# Tuning a minibinder against a Kineosporia helix-turn-helix protein

A single threonine lay in the middle of the binding site, flanked by leucines, with arginines around the rim. It belonged to the target, a sigma factor-like helix-turn-helix DNA-binding protein from Kineosporia, of which this sequence may be just one domain.

Target: MTAIEHRATGHASALEQVKSWVRRYCLASLLGTPGAAHTADLVTQAVYADVRAALRSHRAQSPTFEAFVYQAMVWQLRHVERPQPAPAGSALHHLPDHLREVLLLRTAAGLSAEQTARALSLPTEAVMAAQHQALQVLRRFGLPG

Starting minibinder, 71 residues: NKEEMEKRLAKVVREFIKFAKMEVREAKENAKDKKDLEEELEDAALLAKLAYIFARNAIEEIIEEYEEENA

Co-folded model of the target and the binder:
Amino acid sequence: MTAIEHRATGHASALEQVKSWVRRYCLASLLGTPGAAHTADLVTQAVYADVRAALRSHRAQSPTFEAFVYQAMVWQLRHVERPQPAPAGSALHHLPDHLREVLLLRTAAGLSAEQTARALSLPTEAVMAAQHQALQVLRRFGLPG
Amino acid sequence: NKEEMEKRLAKVVREFIKFAKMEVREAKENAKDKKDLEEELEDAALLAKLAYIFARNAIEEIIEEYEEENA
Repeated sequence: MTAIEHRATGHASALEQVKSWVRRYCLASLLGTPGAAHTADLVTQAVYADVRAALRSHRAQSPTFEAFVYQAMVWQLRHVERPQPAPAGSALHHLPDHLREVLLLRTAAGLSAEQTARALSLPTEAVMAAQHQALQVLRRFGLPG
Repeated sequence: NKEEMEKRLAKVVREFIKFAKMEVREAKENAKDKKDLEEELEDAALLAKLAYIFARNAIEEIIEEYEEENA
């Protein structure tokens, strides 16, 4: 009973999370790009479809739900055509990818450190260390806006 | 419609406030002394400032969507 209830509750909550935090992540990832809102909507819809199909088929396997969603999202973002960021883009574009990903999952998507760790398949300690490093970089280059 | 826009805006603000409170709580729980607490709170403030920027962008988009639908 309890395990079945947790799985069912997790699926419904997981689909709502896709509608919420994926779009926020995509919009932040595309900051400064023309048509960012439209592209974020397209990616979000594609990720939602991927997640729904995987949940229905029981085929997709990832260490965690967050990892599966994150991987689908990154794949979709790579496959959308987008202009290069403007040269005066945010300080976020100066970060190595792994540091930027942590910050965006935390601050744009609103994930906890533990959820972020699950999404990236990292220990929570590694997420906190990456977060600290990223903040040091931002202190040097300044925040966007 | 206007009521739906207002609910969406309120949700963005609530999520931002919840995030900021979580960061402050974690800073207090993780700090070992007063000097360490100041450093943790500085990190929390910077994270919250970044989260605010993204929340502001989300708010602007919700308002723009409403205005386009009701132009």

Nothing was measured: the complexes were predicted, and every effect on binding was computed from them.

That threonine was the target's T107. The binder's second helix surrounded it with L47, L50, A51 and F54, while its first helix added F19 and formed salt bridges from E15 and E23 to the target's R24 and R106. Every mutation below was made in the binder and compared with the incumbent, the best design up to that point.

## The second helix around T107

Trial 1 was L50Y, which was predicted to bind just about like the incumbent. The leucine had rested against the target's L103, T107 and P144. Tyrosine kept T107 and P144, gave up L103 and reached L92, L138 and L143. Elsewhere, the binder's N57 and E61 picked up the target's L27 and A37, respectively. This hydrophobic patch apparently had room for a ring, but the extra contacts brought no clear benefit, and leucine stayed.

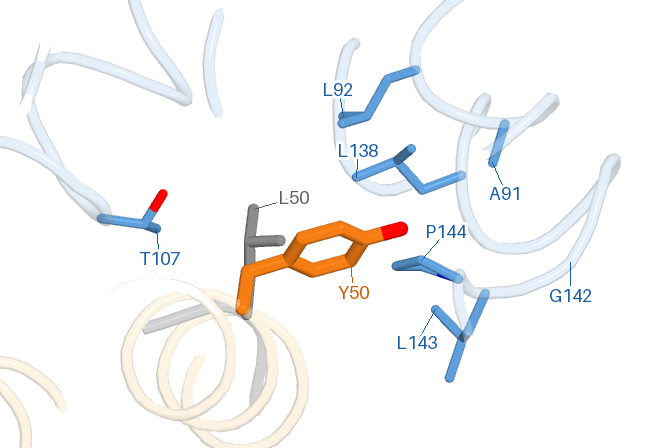
L50Y beside the target's L92, T107, L138, L143 and P144, with the old side chain gray, the new one orange and target residues blue. Only one of the repeated predictions is pictured each time, with dashes for its possible hydrogen bonds; only those that persist from model to model count as bonds in the text.

Trial 2 introduced L47V and A51P, and predicted binding dropped sharply. L47 had fitted among the target's T107, Q131 and L135, and A51 had sat against T107. The variant had no reliable docked position, so its contacts could not be read. Valine has less reach than leucine, and proline lacks the backbone NH that a helix needs, so either could have been responsible. Neither was kept.

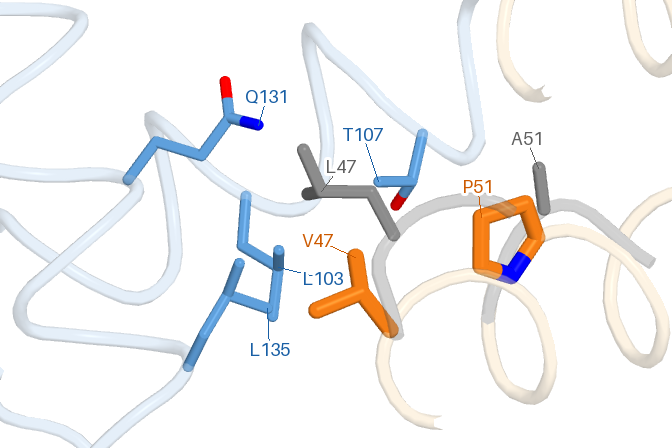
L47V and A51P with the target's L103, T107, Q131 and L135.

In trial 3, the L47F form performed far worse than the incumbent in the prediction. Again the model could not place the binder with confidence, and this time the mutation stood alone. Phenylalanine is as hydrophobic as one could ask, so I would infer a problem of shape: the space among the target's T107, Q131 and L135 seemed to fit leucine but not a rigid ring.

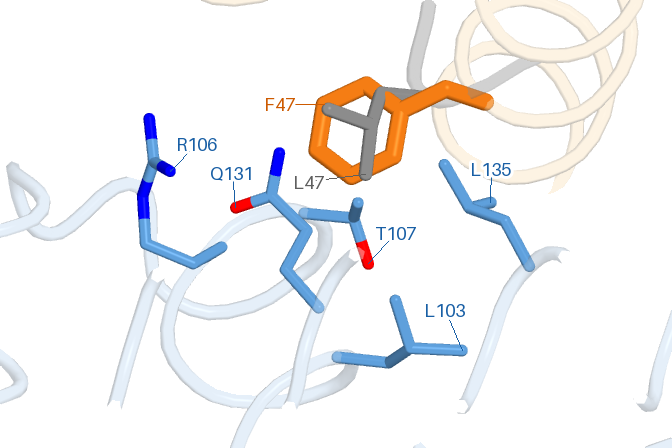
L47F with the target's L103, R106, T107, Q131 and L135.

In trial 4, variant F54K behaved as a severely compromised binder in the model. The phenylalanine had nestled among the target's A28, L104, T107 and A108, and no trustworthy complex emerged with lysine. Burying a charge among mostly nonpolar side chains is costly, and losing the ring's broad surface probably added to the cost.

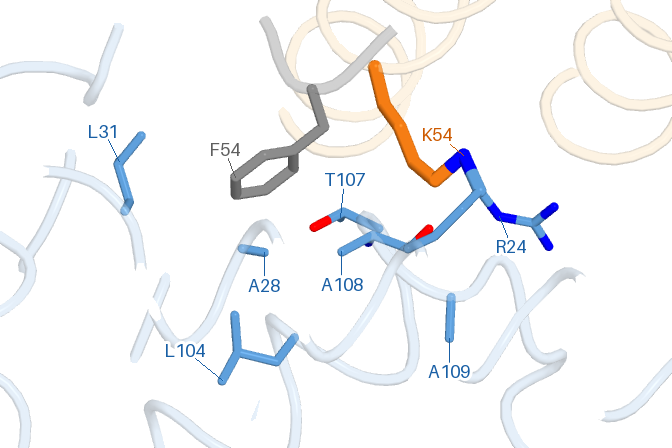
F54K with the target's A28, L31, L104, T107 and A108.

## The second helix and the arginine rim

Given E65D in trial 5, the binder was expected to bind no differently. Neither glutamate nor aspartate held a lasting contact with the target. The binder's E61 slipped off the target's L27 without apparent penalty. Shortening an acid outside the interface changed little, and the incumbent stayed.

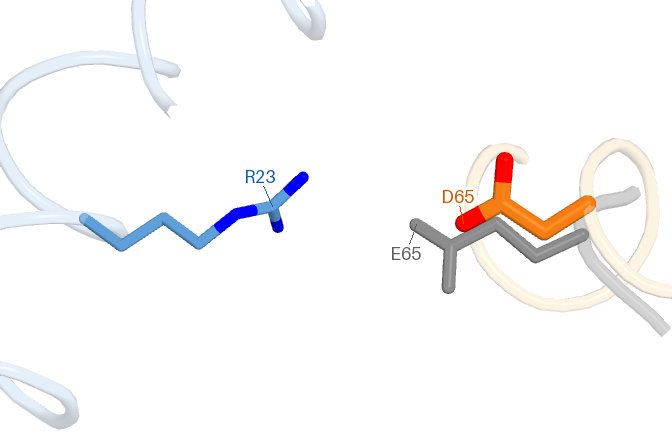
E65D and the target's R23.

For E42Q, trial 6, the model expected binding to hold. The glutamate had only grazed the target's R139, and glutamine did the same. This charge seemed to contribute little despite the nearby arginine, and the mutation was not adopted.

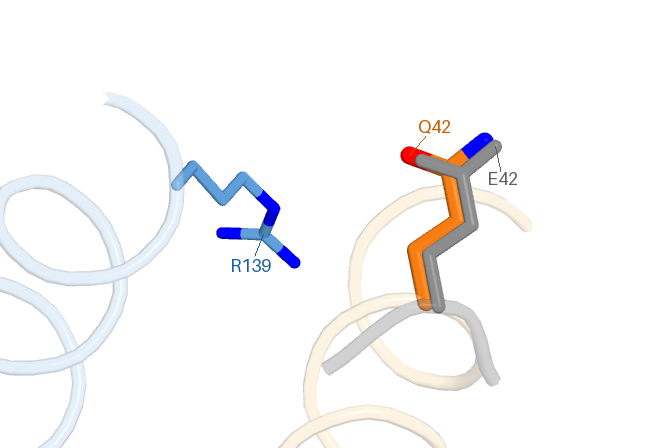
E42Q and the target's R139.

Trial 7 combined F54K with E61Q and was predicted to bind far more loosely. Besides replacing the ring at 54, it neutralized a glutamate that had paired with the target's R23 and leaned on L27. No dependable binding mode was found. Since F54K alone had already done that, the trial said little about E61Q.

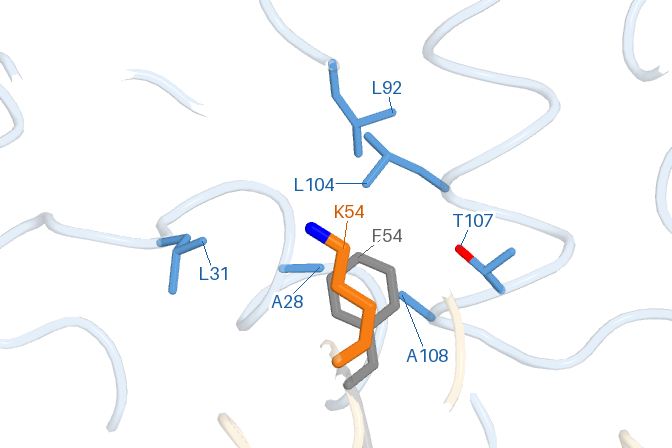
F54K with the target's A28, L31, L92, L104, T107 and A108.

Introducing L50Q and R56K in trial 8 lowered predicted binding. Glutamine kept the target's T107 but lost L103 and P144, and lysine gave up the arginine's faint touch on G145. The binder's D43 also lost its salt bridge to the target's R139, and its L47 lost Q131. A polar amide in a patch that had accepted leucine and tyrosine was the likelier culprit, though the two mutations were not separated.

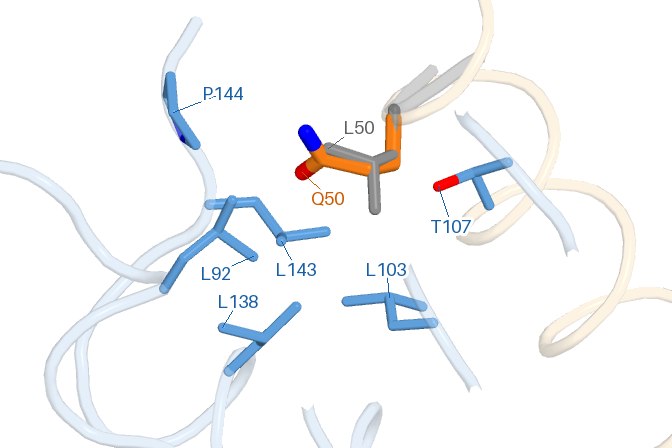
L50Q with the target's L92, L103, T107, L138, L143 and P144.

## Both helices at the edges of the site

In trial 9, the V12D plus E61W form performed worse than the incumbent, as modelled. V12 had made no regular contact, and aspartate there gained a salt bridge to the target's R24. Tryptophan at 61, however, traded the R23 salt bridge and the L27 contact for a contact with A37. The binder's E65 also ended up near the target's like-charged D41. Those changes may have outweighed the new ion pair, but neither mutation was tested alone, and both were dropped.

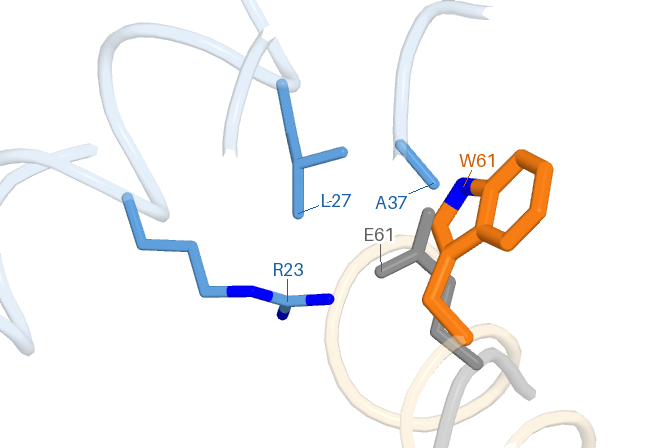
E61W with the target's R23, L27 and A37.

In trial 10, variant F19D behaved as an improved binder in the prediction. Phenylalanine had lain against the target's R106 and T107, whereas aspartate formed a salt bridge with R24. Further along the first helix, M22 gained the target's L111, and E26 met S112 and hydrogen-bonded to the backbone of A113. An acid plausibly suited this arginine-lined edge, and removing the ring may have let the helix settle closer. F19D became the incumbent.

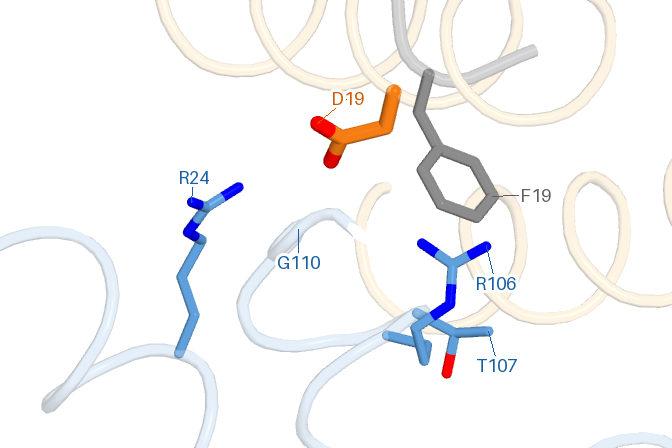
F19D with the target's R24, R106, T107 and G110.

## The face around M128, H132 and R139

Given E40R in trial 11, the binder was expected to bind worse than the new incumbent. Glutamate and arginine both merely brushed the target's M128, so the contacts did not explain the loss. E40 was retained.

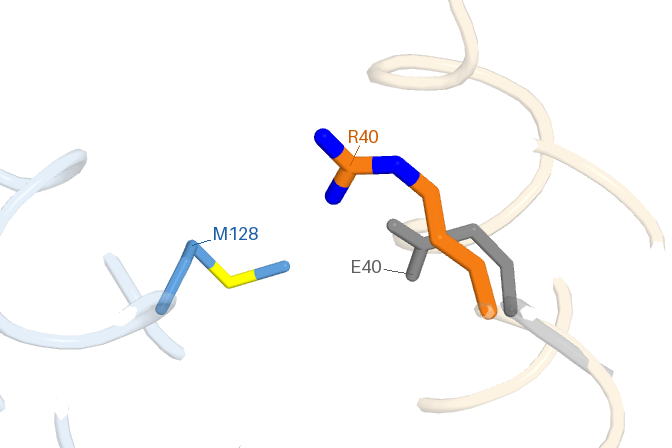
E40R and the target's M128.

For L46E, trial 12, the model expected binding to stay about level. Leucine had covered the target's L135, R139 and L143, and glutamate kept only L135. The binder's E42 lost a backbone hydrogen bond with R139, while its F54 gained the target's L92. Position 46 was probably exposed enough to tolerate a charge, but with nothing gained overall, leucine stayed.

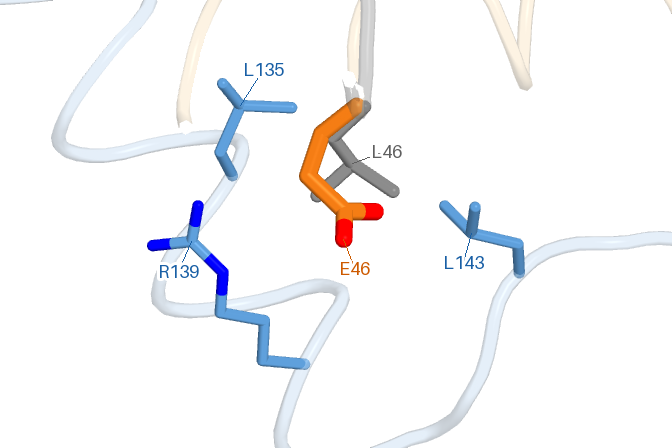
L46E with the target's L135, R139 and L143.

Trial 13 paired E40D with F54P and was predicted to bind much more loosely. Aspartate lost the marginal contact with the target's M128, and proline retained only A108 from the ring's pocket. The binder's E23 and L50 let go of the target's R106 and L103, and new contacts, including a salt bridge from E42 to R139, did not make up the difference. Proline probably both emptied the pocket and strained the helix, although E40D could not be cleared.

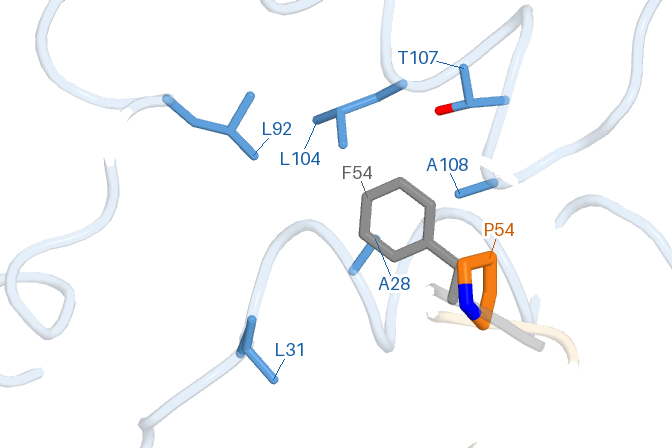
F54P with the target's A28, L31, L92, L104, T107 and A108.

Introducing D43V in trial 14 cut predicted binding drastically. The aspartate had hydrogen-bonded to the target's H132, rested on L135 and formed a salt bridge with R139. With valine, the binder's placement became uncertain. Valine can make neither polar interaction, which suggested that they helped anchor this end of the helix.

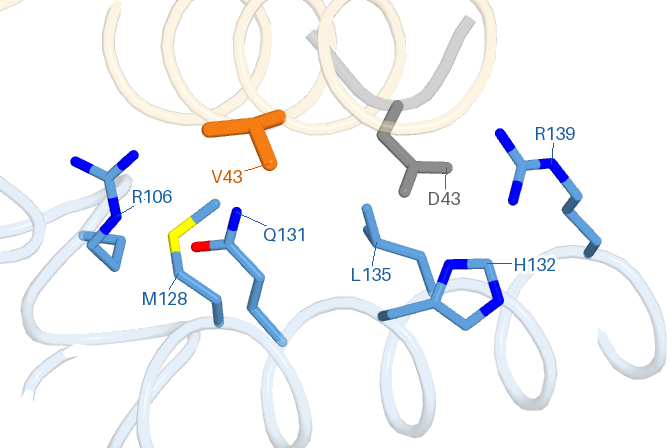
D43V, laid onto the earlier design's pose, with the target's Q131, H132, L135 and R139.

In trial 15, the E39Q plus D43T form performed far worse than the incumbent in the model. Position 39 had no persistent contact before or after. Threonine at 43 only skimmed the target's Q131 and L135, without the bonds to H132 and R139. The binder's E42 swapped its backbone hydrogen bond with R139 for a salt bridge, and its L46 lost the target's L143. Read alongside D43V, this pointed to position 43, where a hydroxyl was apparently no substitute for a carboxylate. The incumbent still carried only F19D.

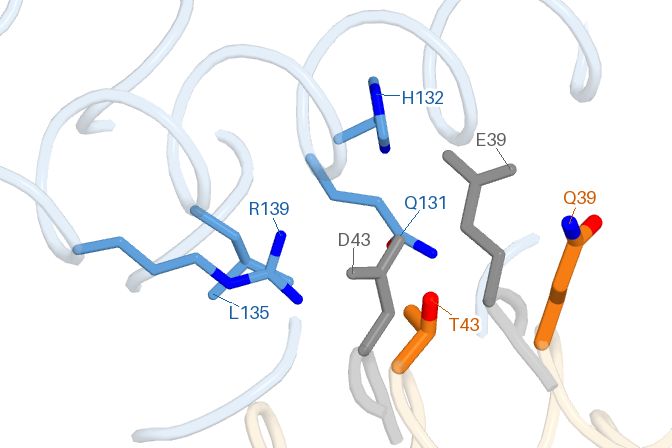
D43T and E39Q with the target's Q131, H132, L135 and R139.

## Along the first helix and beside T107

In trial 16, the variant with N30Y and A51S behaved as a better binder in the prediction. Asparagine had hardly reached the target's M128, but tyrosine spread over A113, T124 and M128. Serine turned alanine's simple contact with T107 into a hydrogen bond to its backbone. The binder's E15 drew closer to the target's R24 and its N57 reached L31, while E23 lost its salt bridge to R106 and E29 came near the like-charged E114. Both the added surface and the hydrogen bond could have helped, so neither mutation earned sole credit. Both joined the incumbent.

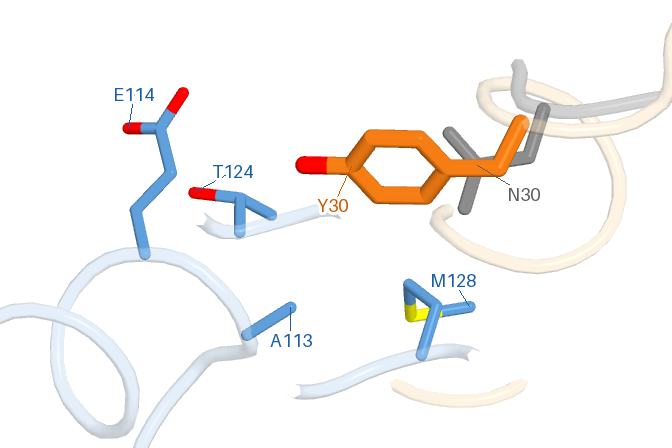
N30Y with the target's A113, E114, T124 and M128.

Given E15P and E23L in trial 17, the binder was expected to bind far worse. E15 had lain along the target's R24 and paired with its charge, whereas proline made only glancing contact. Position 23 was marginal with either side chain, grazing R106 in both cases. The binder's D19 gained the target's G110, but its Y30 came away from A113 and T124. A lost salt bridge and a proline-distorted helix would explain this, though E23L may have contributed. Neither was carried forward.

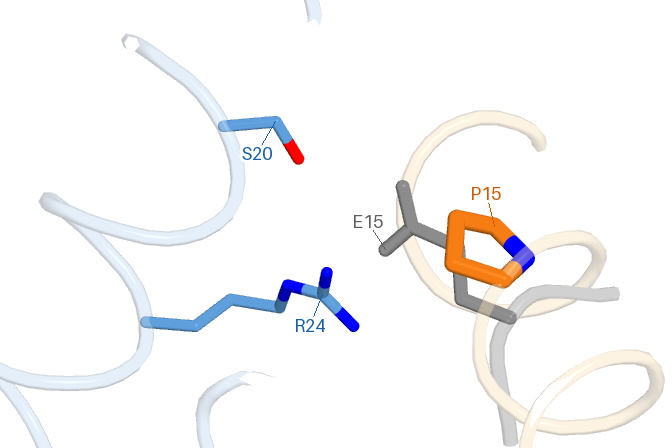
E15P with the target's S20 and R24.

## What this target wants

The best design was the one from trial 16, carrying F19D, N30Y and A51S. It had a confidently predicted interface and was computed to bind far better than the start.

Final sequence: NKEEMEKRLAKVVREFIKDAKMEVREAKEYAKDKKDLEEELEDAALLAKLSYIFARNAIEEIIEEYEEENA

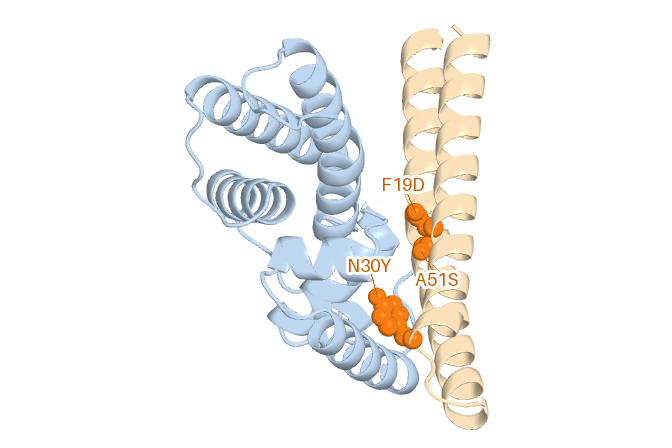
The whole final complex, with the target pale blue, the binder pale orange and the side chains that differ from the start as orange spheres.

The predictions favored a hydrophobic core on the binder's second helix, around the target's T107. That meant leucine at 47, phenylalanine at 54 and a sizeable, largely nonpolar residue at 50, either leucine or tyrosine. Position 51 was small in the favored designs, with serine able to bond to the target's backbone.

Around that core, they favored acids facing the target's basic and polar groups: D43 toward H132 and R139, and D19 toward R24. E15 and E61 also paired with the target's R24 and R23, though neither was changed alone. Tyrosine at 30 covered the target's M128 patch, with its benefit seen only together with S51. Positions 42, 46 and 65 each tolerated the substitution tried.

The predictions argued against a ring at 47, lysine at 54, losing the carboxylate at 43 and arginine at 40. Every variant with a new helical proline also fared much worse, although each carried a second mutation.